# Fitting a minibinder to a CBM1 domain-containing protein

A tryptophan sits beside a patch of glycine-rich strands on our target, a CBM1 domain-containing protein from the leotiomyceta fungi. An 80-residue minibinder was modelled against this surface and altered one swap at a time. All structures and effects here come from prediction rather than measurement, and real binding may differ.

Target sequence: MPFSRQILSALAAAAITAVEGAMGPAFSTGPVATNSFIREASSTLILPKAPSGSSGDASLWVGMGTSNGDLIQSIADNWSSENWSIFAYTLVSTGPNSQMPVQSDSTTAYPGDQITMHYKFDDSTGNYTQYVSINGKLVHTLSTSSGRAQGFGSAVECGETNCGTMPAHKWINTTIIMDKADPNYINTLGKGPSVTGEMVTNDGGKTWTVDTIDIPGYDFSTGKIVTGTTGAKTKAATMASTAQASAATSSPSSSGGATASHWAQCGGIGYSGPTTCESPYKCTYANDYYSQCL

Starting binder: MEEITVEKITIAPYPFYGGKLYRIILRARKGNKIEYLTLFILKKDMENVDFTDSLAVAEALLEFAGPFIERFFKEFQNEN

In silico complex, binder last:
Amino acid sequence: MPFSRQILSALAAAAITAVEGAMGPAFSTGPVATNSFIREASSTLILPKAPSGSSGDASLWVGMGTSNGDLIQSIADNWSSENWSIFAYTLVSTGPNSQMPVQSDSTTAYPGDQITMHYKFDDSTGNYTQYVSINGKLVHTLSTSSGRAQGFGSAVECGETNCGTMPAHKWINTTIIMDKADPNYINTLGKGPSVTGEMVTNDGGKTWTVDTIDIPGYDFSTGKIVTGTTGAKTKAATMASTAQASAATSSPSSSGGATASHWAQCGGIGYSGPTTCESPYKCTYANDYYSQCL
Amino acid sequence: MEEITVEKITIAPYPFYGGKLYRIILRARKGNKIEYLTLFILKKDMENVDFTDSLAVAEALLEFAGPFIERFFKEFQNEN
């Protein structure tokens, strides 16, 4: 049998799992312009009531996908509880389908609490540090070497089955700060059904903000949005200006000669990582957003 | 040499980039060895694909990610 026919037959025999229903509606942005990246992002979740009818592991987060293939995501997690577990979390890519979770300790939080998930790049280390706060009090940090963030988005996620119905909820005071201004970043915004939020910039695309992102309720069993109630007040926390004494130091440590590993991303719109593949592999185009070392 | 089978194809929305991508993970087996291939394919390229139709999915994967899949099979086939 010709090799191409063997491949088609093997793919066609596979069990297909489409997990469209395991992800609720989202506020999703990216990619950043290729000469830039996300230096800092923050958002505050007004924690809803626990999912109703759930025996599964459901989570709410905002996060960033990075040039290393990492997922930086502080998590509000609910598993068979009336309450929430809050922690910092990076899913570190160790290969094309190999990942290692790195996480902080967790803290219990309650419906109505305000959970601030704040991610910041540190030029001196090349790491992103997550700062997780509950009602303005810092409870967890986590630093990982993750490369450079290329996109930012929210999630409503069922980790397994039987996650019931996630109530409607809000993310307030969202801020995304670019390394270099990206005036066209608004064109990367996609909003799931009934998701609202107006993303704006007043400084030419260096800083992007959303006052309030409204996420509708979502029934994991039907894959449909619902009219739901939040377990939370709508009071926006005053956006604490990150009183970051951001020196405009512009010298990220550059280790020239970095290469992308076999199977790793090596190009695409918004990709800011290595574009040269480790020998003998070549950067091979898949689509405008993704090229991979083969 | 043992034949490579694909046990599972997982298709999920990727939560970044405006929701434009599926992340697709192939779980392949050769004897006792399992290898994974991760692909990113535009949702618009899959918009007319019935995900319950395994042949339609297979054809779409080869159309939009064929070189990646062919290289993966070749490398996995030659692995000890």

The binder's first strand paired with target residues 15–19, and the loop after it reached that tryptophan, Trp61. Its second helix touched both the target's N-terminal helix and its C-terminal region. Each mutant was made from, and compared with, the running best, initially this starting design.

## Ala58Leu

When the binder underwent Ala58Leu, its complex with the target was predicted to form far less readily. Leucine touched target Leu11 and Ala12 from the second helix, as alanine had. But binder Val6, Ile9 and Leu26 lost hold of Leu11, while new contacts appeared with target Phe3 and Gln6. The larger side chain probably pried a snug junction apart.

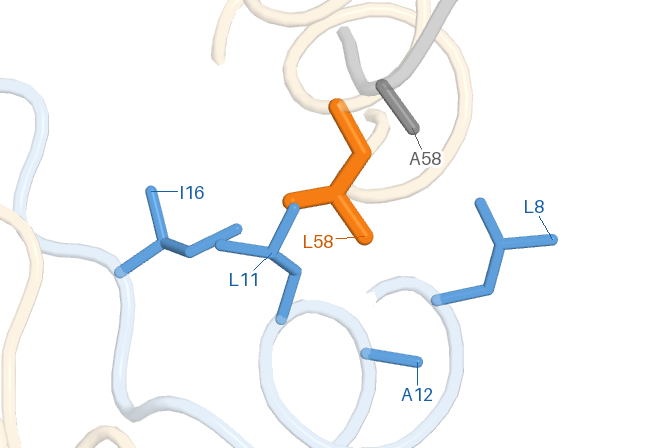
Ala58Leu near target Leu8, Leu11, Ala12 and Ile16, with the old side chain gray, the new one orange and target residues blue. These views use one predicted model apiece and draw its polar contacts as dashes; the description keeps to bonds found in a majority of the models.

## Tyr36Phe

With Tyr36Phe introduced, predicted affinity fell sharply. This third-strand ring still lay against target Asn97 and added a backbone hydrogen bond to it, while binder Phe68 lost touch with target Tyr285. The swap removed only a hydroxyl, and these contacts don't explain so large a drop.

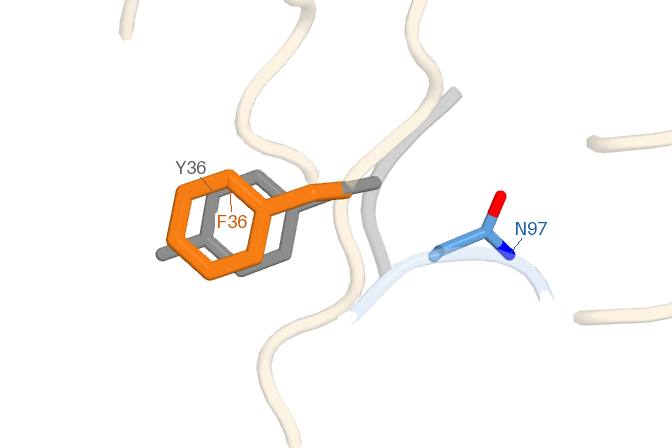
Tyr36Phe beside target Asn97.

## Thr38Trp

Once Thr38Trp was in place, the binder was expected to bind much more loosely. Threonine, also on the third strand, had hydrogen-bonded to the backbone of target Pro96. Tryptophan traded that bond for one to Asn97 and leaned on both residues, keeping the backbone bond to target Gln292. Despite the added contact, its bulk may have suited this loop poorly.

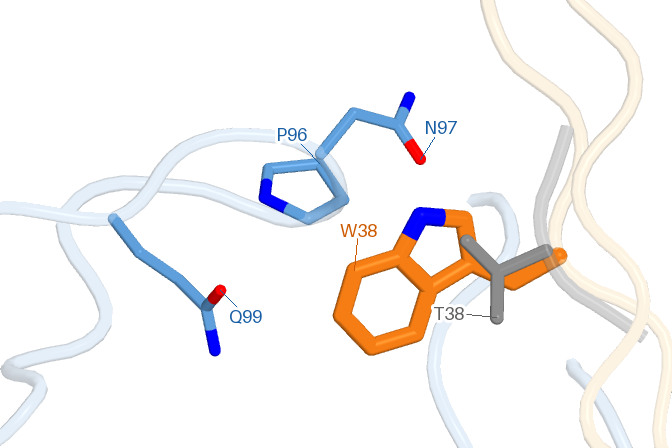
Thr38Trp with target Pro96, Asn97 and Gln99.

## Ile69Phe

I'd call Ile69Phe neutral for predicted binding. Either side chain reached target Leu11 from the second helix. Binder Thr38 gained a backbone hydrogen bond to target Tyr290, but binder Val6 and Leu26 slipped off Leu11, and binder Tyr17 lost its bond to target Gln150. The ring seemed to be accommodated without net benefit, and isoleucine stayed.

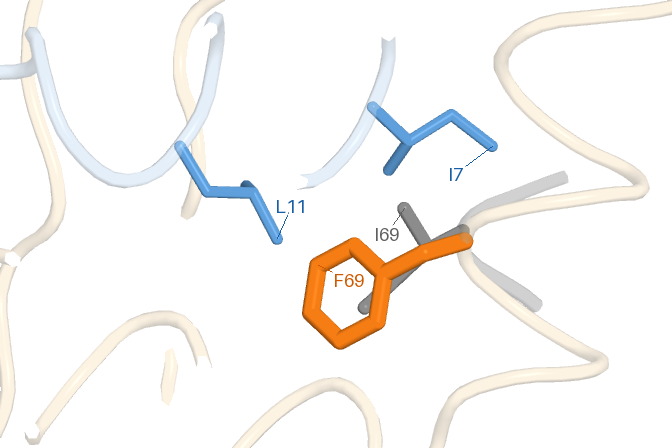
Ile69Phe near target Ile7 and Leu11.

## Gly18Asn

When the binder took on Gly18Asn, the modelled complex formed far less readily. This loop glycine had made a backbone hydrogen bond to target Ser28, whereas the mutant could not be placed reliably on the target. Glycine fits tight spaces and allows unusual backbone angles, and the loop may have needed either property.

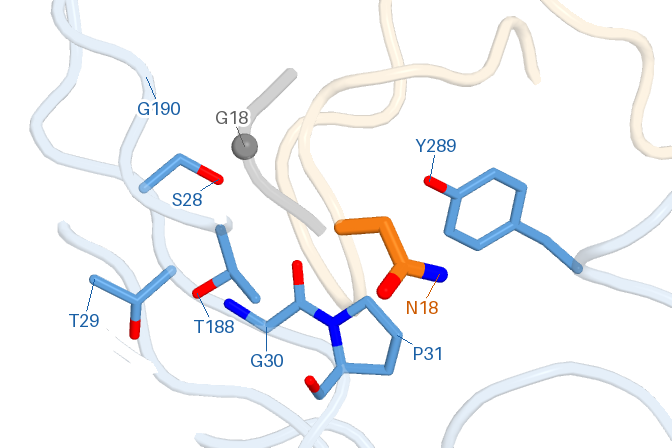
Gly18Asn laid onto the earlier design's pose, among target Ser28, Thr29, Gly30, Pro31 and Tyr289.

## Pro13Gly

With Pro13Gly, computed affinity dropped steeply. Proline had rested against target Val19 and Glu20 from the binder's first strand, and with glycine no dependable binding arrangement emerged. The swap removed both a packing surface and a backbone restraint, plausibly loosening the loop just beyond.

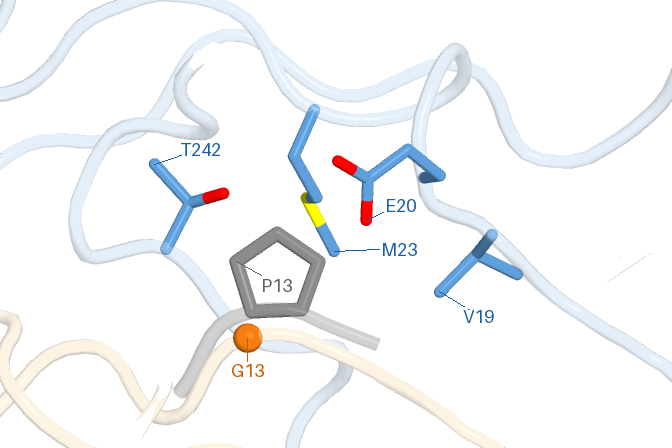
Pro13Gly near target Val19, Glu20 and Met23.

## Ile11Val

Carrying Ile11Val, the binder was predicted to hold the target about as before. This first-strand position kept its backbone hydrogen bonds to target Thr17 and Val19, although binder Phe51 lost contact with target Ala18. Both side chains are β-branched and suit strands, which probably preserved the pairing. The swap was not kept.

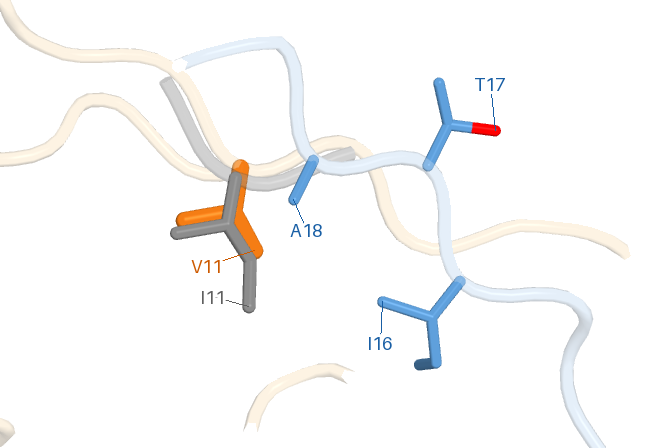
Ile11Val alongside target Ile16, Thr17 and Ala18.

## Arg71Glu

I'd call Arg71Glu a winner for predicted binding. Arginine, on the second helix, had touched target Leu294, while glutamate lay against both Leu294 and Trp263. The shorter side chain may have fitted better beside the tryptophan. Reversing the charge could also have mattered, though no salt bridge appeared. This mutant became the running best.

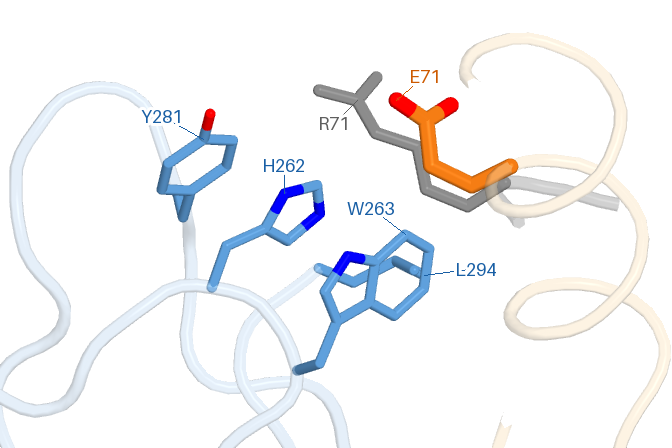
Arg71Glu with target His262, Trp263, Tyr281 and Leu294.

## Tyr17Phe

When Tyr17Phe was added to the Glu71 design, the complex was expected to form less readily. The loop residue kept its backbone pairing with target Thr29 and its packing against Gly30, Pro31 and Gln150. It lost the hydrogen bond to Gln150 and its contact with Tyr289. The hydroxyl probably helped seat the ring, although the Ile69Phe mutant had lost the same bond without a net cost.

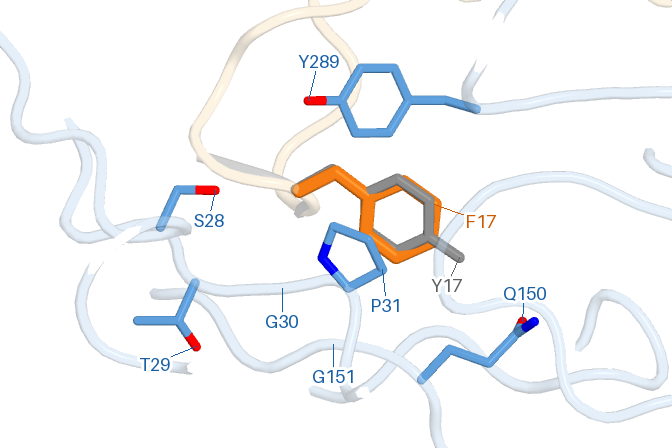
Tyr17Phe among target Thr29, Gly30, Pro31, Gln150 and Tyr289.

## Ser54His

With Ser54His introduced, modelled affinity held steady. Serine, on the second helix, had hydrogen-bonded to the backbone of target Ala12 and touched Ala12 and Ile16. Histidine did all this and also bonded to the backbone of Ala14. Such a bond may only replace one with water, and serine stayed.

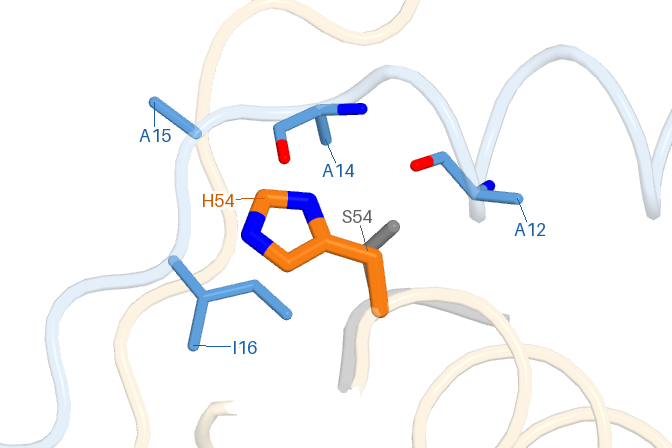
Ser54His near target Ala12, Ala14, Ala15 and Ile16.

## Gln77Leu

Once Gln77Leu was made, the binder was computed to bind much as before. Glutamine, late in the second helix, had no lasting contact with the target, whereas leucine reached target Phe3. Leucine suits an aromatic neighbor, but this peripheral contact perhaps buried too little surface to matter. It was not carried forward.

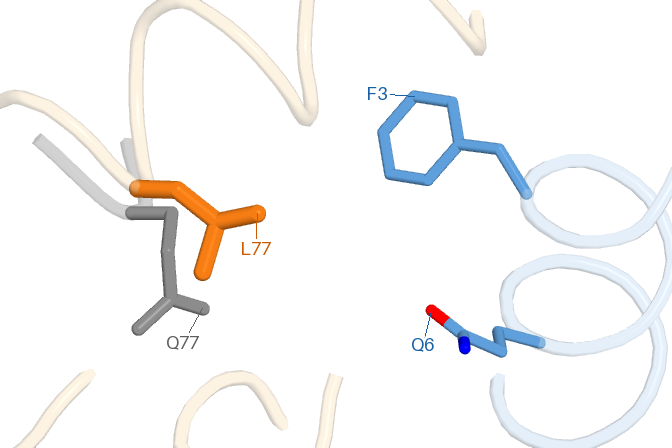
Gln77Leu beside target Phe3 and Gln6.

## Lys8Glu

I'd count Lys8Glu a winner for expected binding. Lysine, on the first strand, had only grazed target Ala14, Ala15 and Thr17. Glutamate formed a hydrogen bond to Thr17. A carboxylate is a good acceptor for a threonine hydroxyl, and the link plausibly reinforced the neighboring strand pairing. Glu8 joined Glu71 in the new running best.

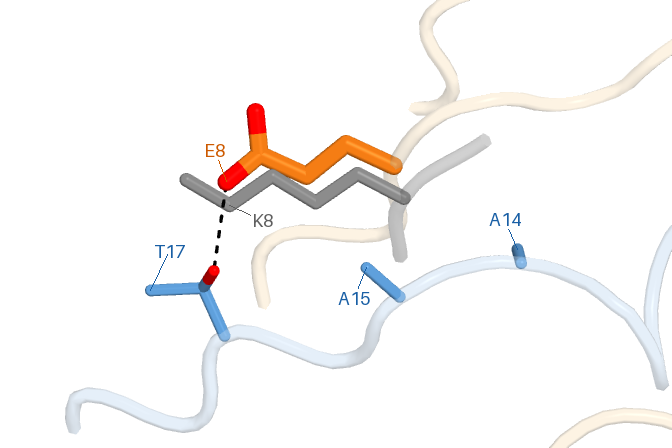
Lys8Glu alongside target Ala14, Ala15 and Thr17.

## Gly18Ala

When the binder underwent Gly18Ala, the predicted complex formed far less readily. Where glycine had bonded through its backbone to target Ser28, alanine left the binder without a trustworthy placement, just as asparagine had. Since even a methyl group was too much, the likely requirement was glycine's tiny size or backbone freedom.

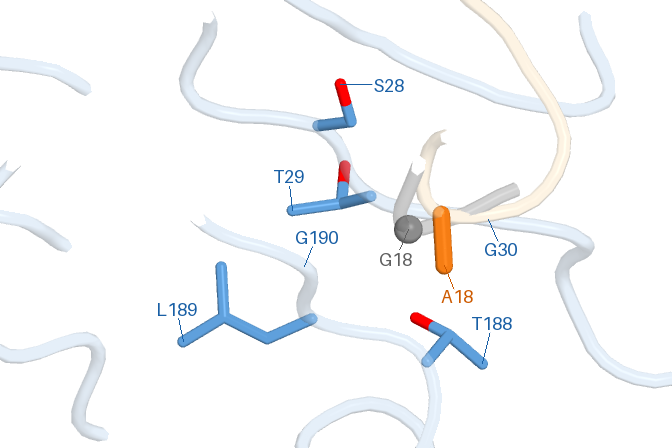
Gly18Ala near target Ser28, Thr29, Gly30, Thr188, Leu189 and Gly190.

## Phe16Glu

With Phe16Glu introduced, predicted affinity plunged. The loop phenylalanine had nestled against target Trp61, Gly63, Met64, Gly65, Leu71, Gly151, Phe152 and Gly153, with a backbone bond to Ser28. The mutant yielded no convincing complex. Glycines leave room for a flat ring to lie close to the backbone, and a charged carboxylate was probably costly to bury in this largely nonpolar pocket.

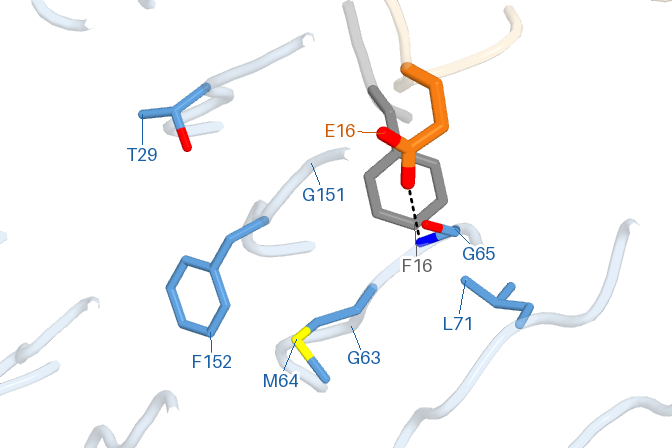
Phe16Glu among target Gly63, Met64, Gly65, Leu71, Gly151 and Phe152.

## Ile41Val

With Ile41Val in place, the binder was modelled to bind about as tightly as before. Both side chains merely brushed target Asn287 from the third strand, so trimming one carbon likely changed little. Isoleucine stayed.

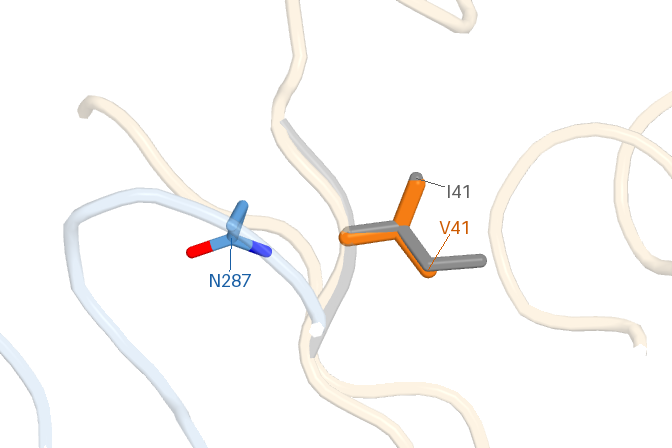
Ile41Val beside target Asn287.

## What this target wants

The best design overall carried Arg71Glu and Lys8Glu. It was predicted to bind better than the starting design, with a confidently modelled interface.

Final binder: MEEITVEEITIAPYPFYGGKLYRIILRARKGNKIEYLTLFILKKDMENVDFTDSLAVAEALLEFAGPFIEEFFKEFQNEN

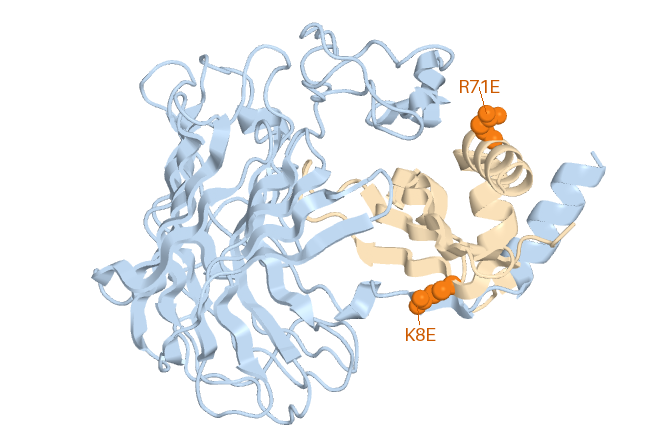
The whole final complex, with the target pale blue, the binder pale orange and the changed side chains, Glu8 and Glu71, as orange spheres.

The predictions favored preserving the binder's loop and its approach: rigid Pro13 against target Val19 and Glu20, aromatic Phe16 in the Trp61 pocket, Tyr17 with its hydroxyl near target Gln150, and glycine at position 18 beside target Ser28.

Along the first strand, they favored backbone pairing with the target, supported by a glutamate at position 8 reaching target Thr17. On the second helix, they favored small Ala58 within the hydrophobic packing around target Leu11, and glutamate at position 71 beside target Trp263 and Leu294. The third strand did better with Tyr36 and compact Thr38, for less clear reasons. Binder positions 11, 41, 54, 69 and 77 tolerated the swaps tried without gaining from them.

The predictions argued against charge at binder position 16, a side chain at 18, glycine at 13, bulk at 38 or 58, and stripping the hydroxyl from Tyr17 or Tyr36. An extra contact alone was no guarantee of better predicted binding.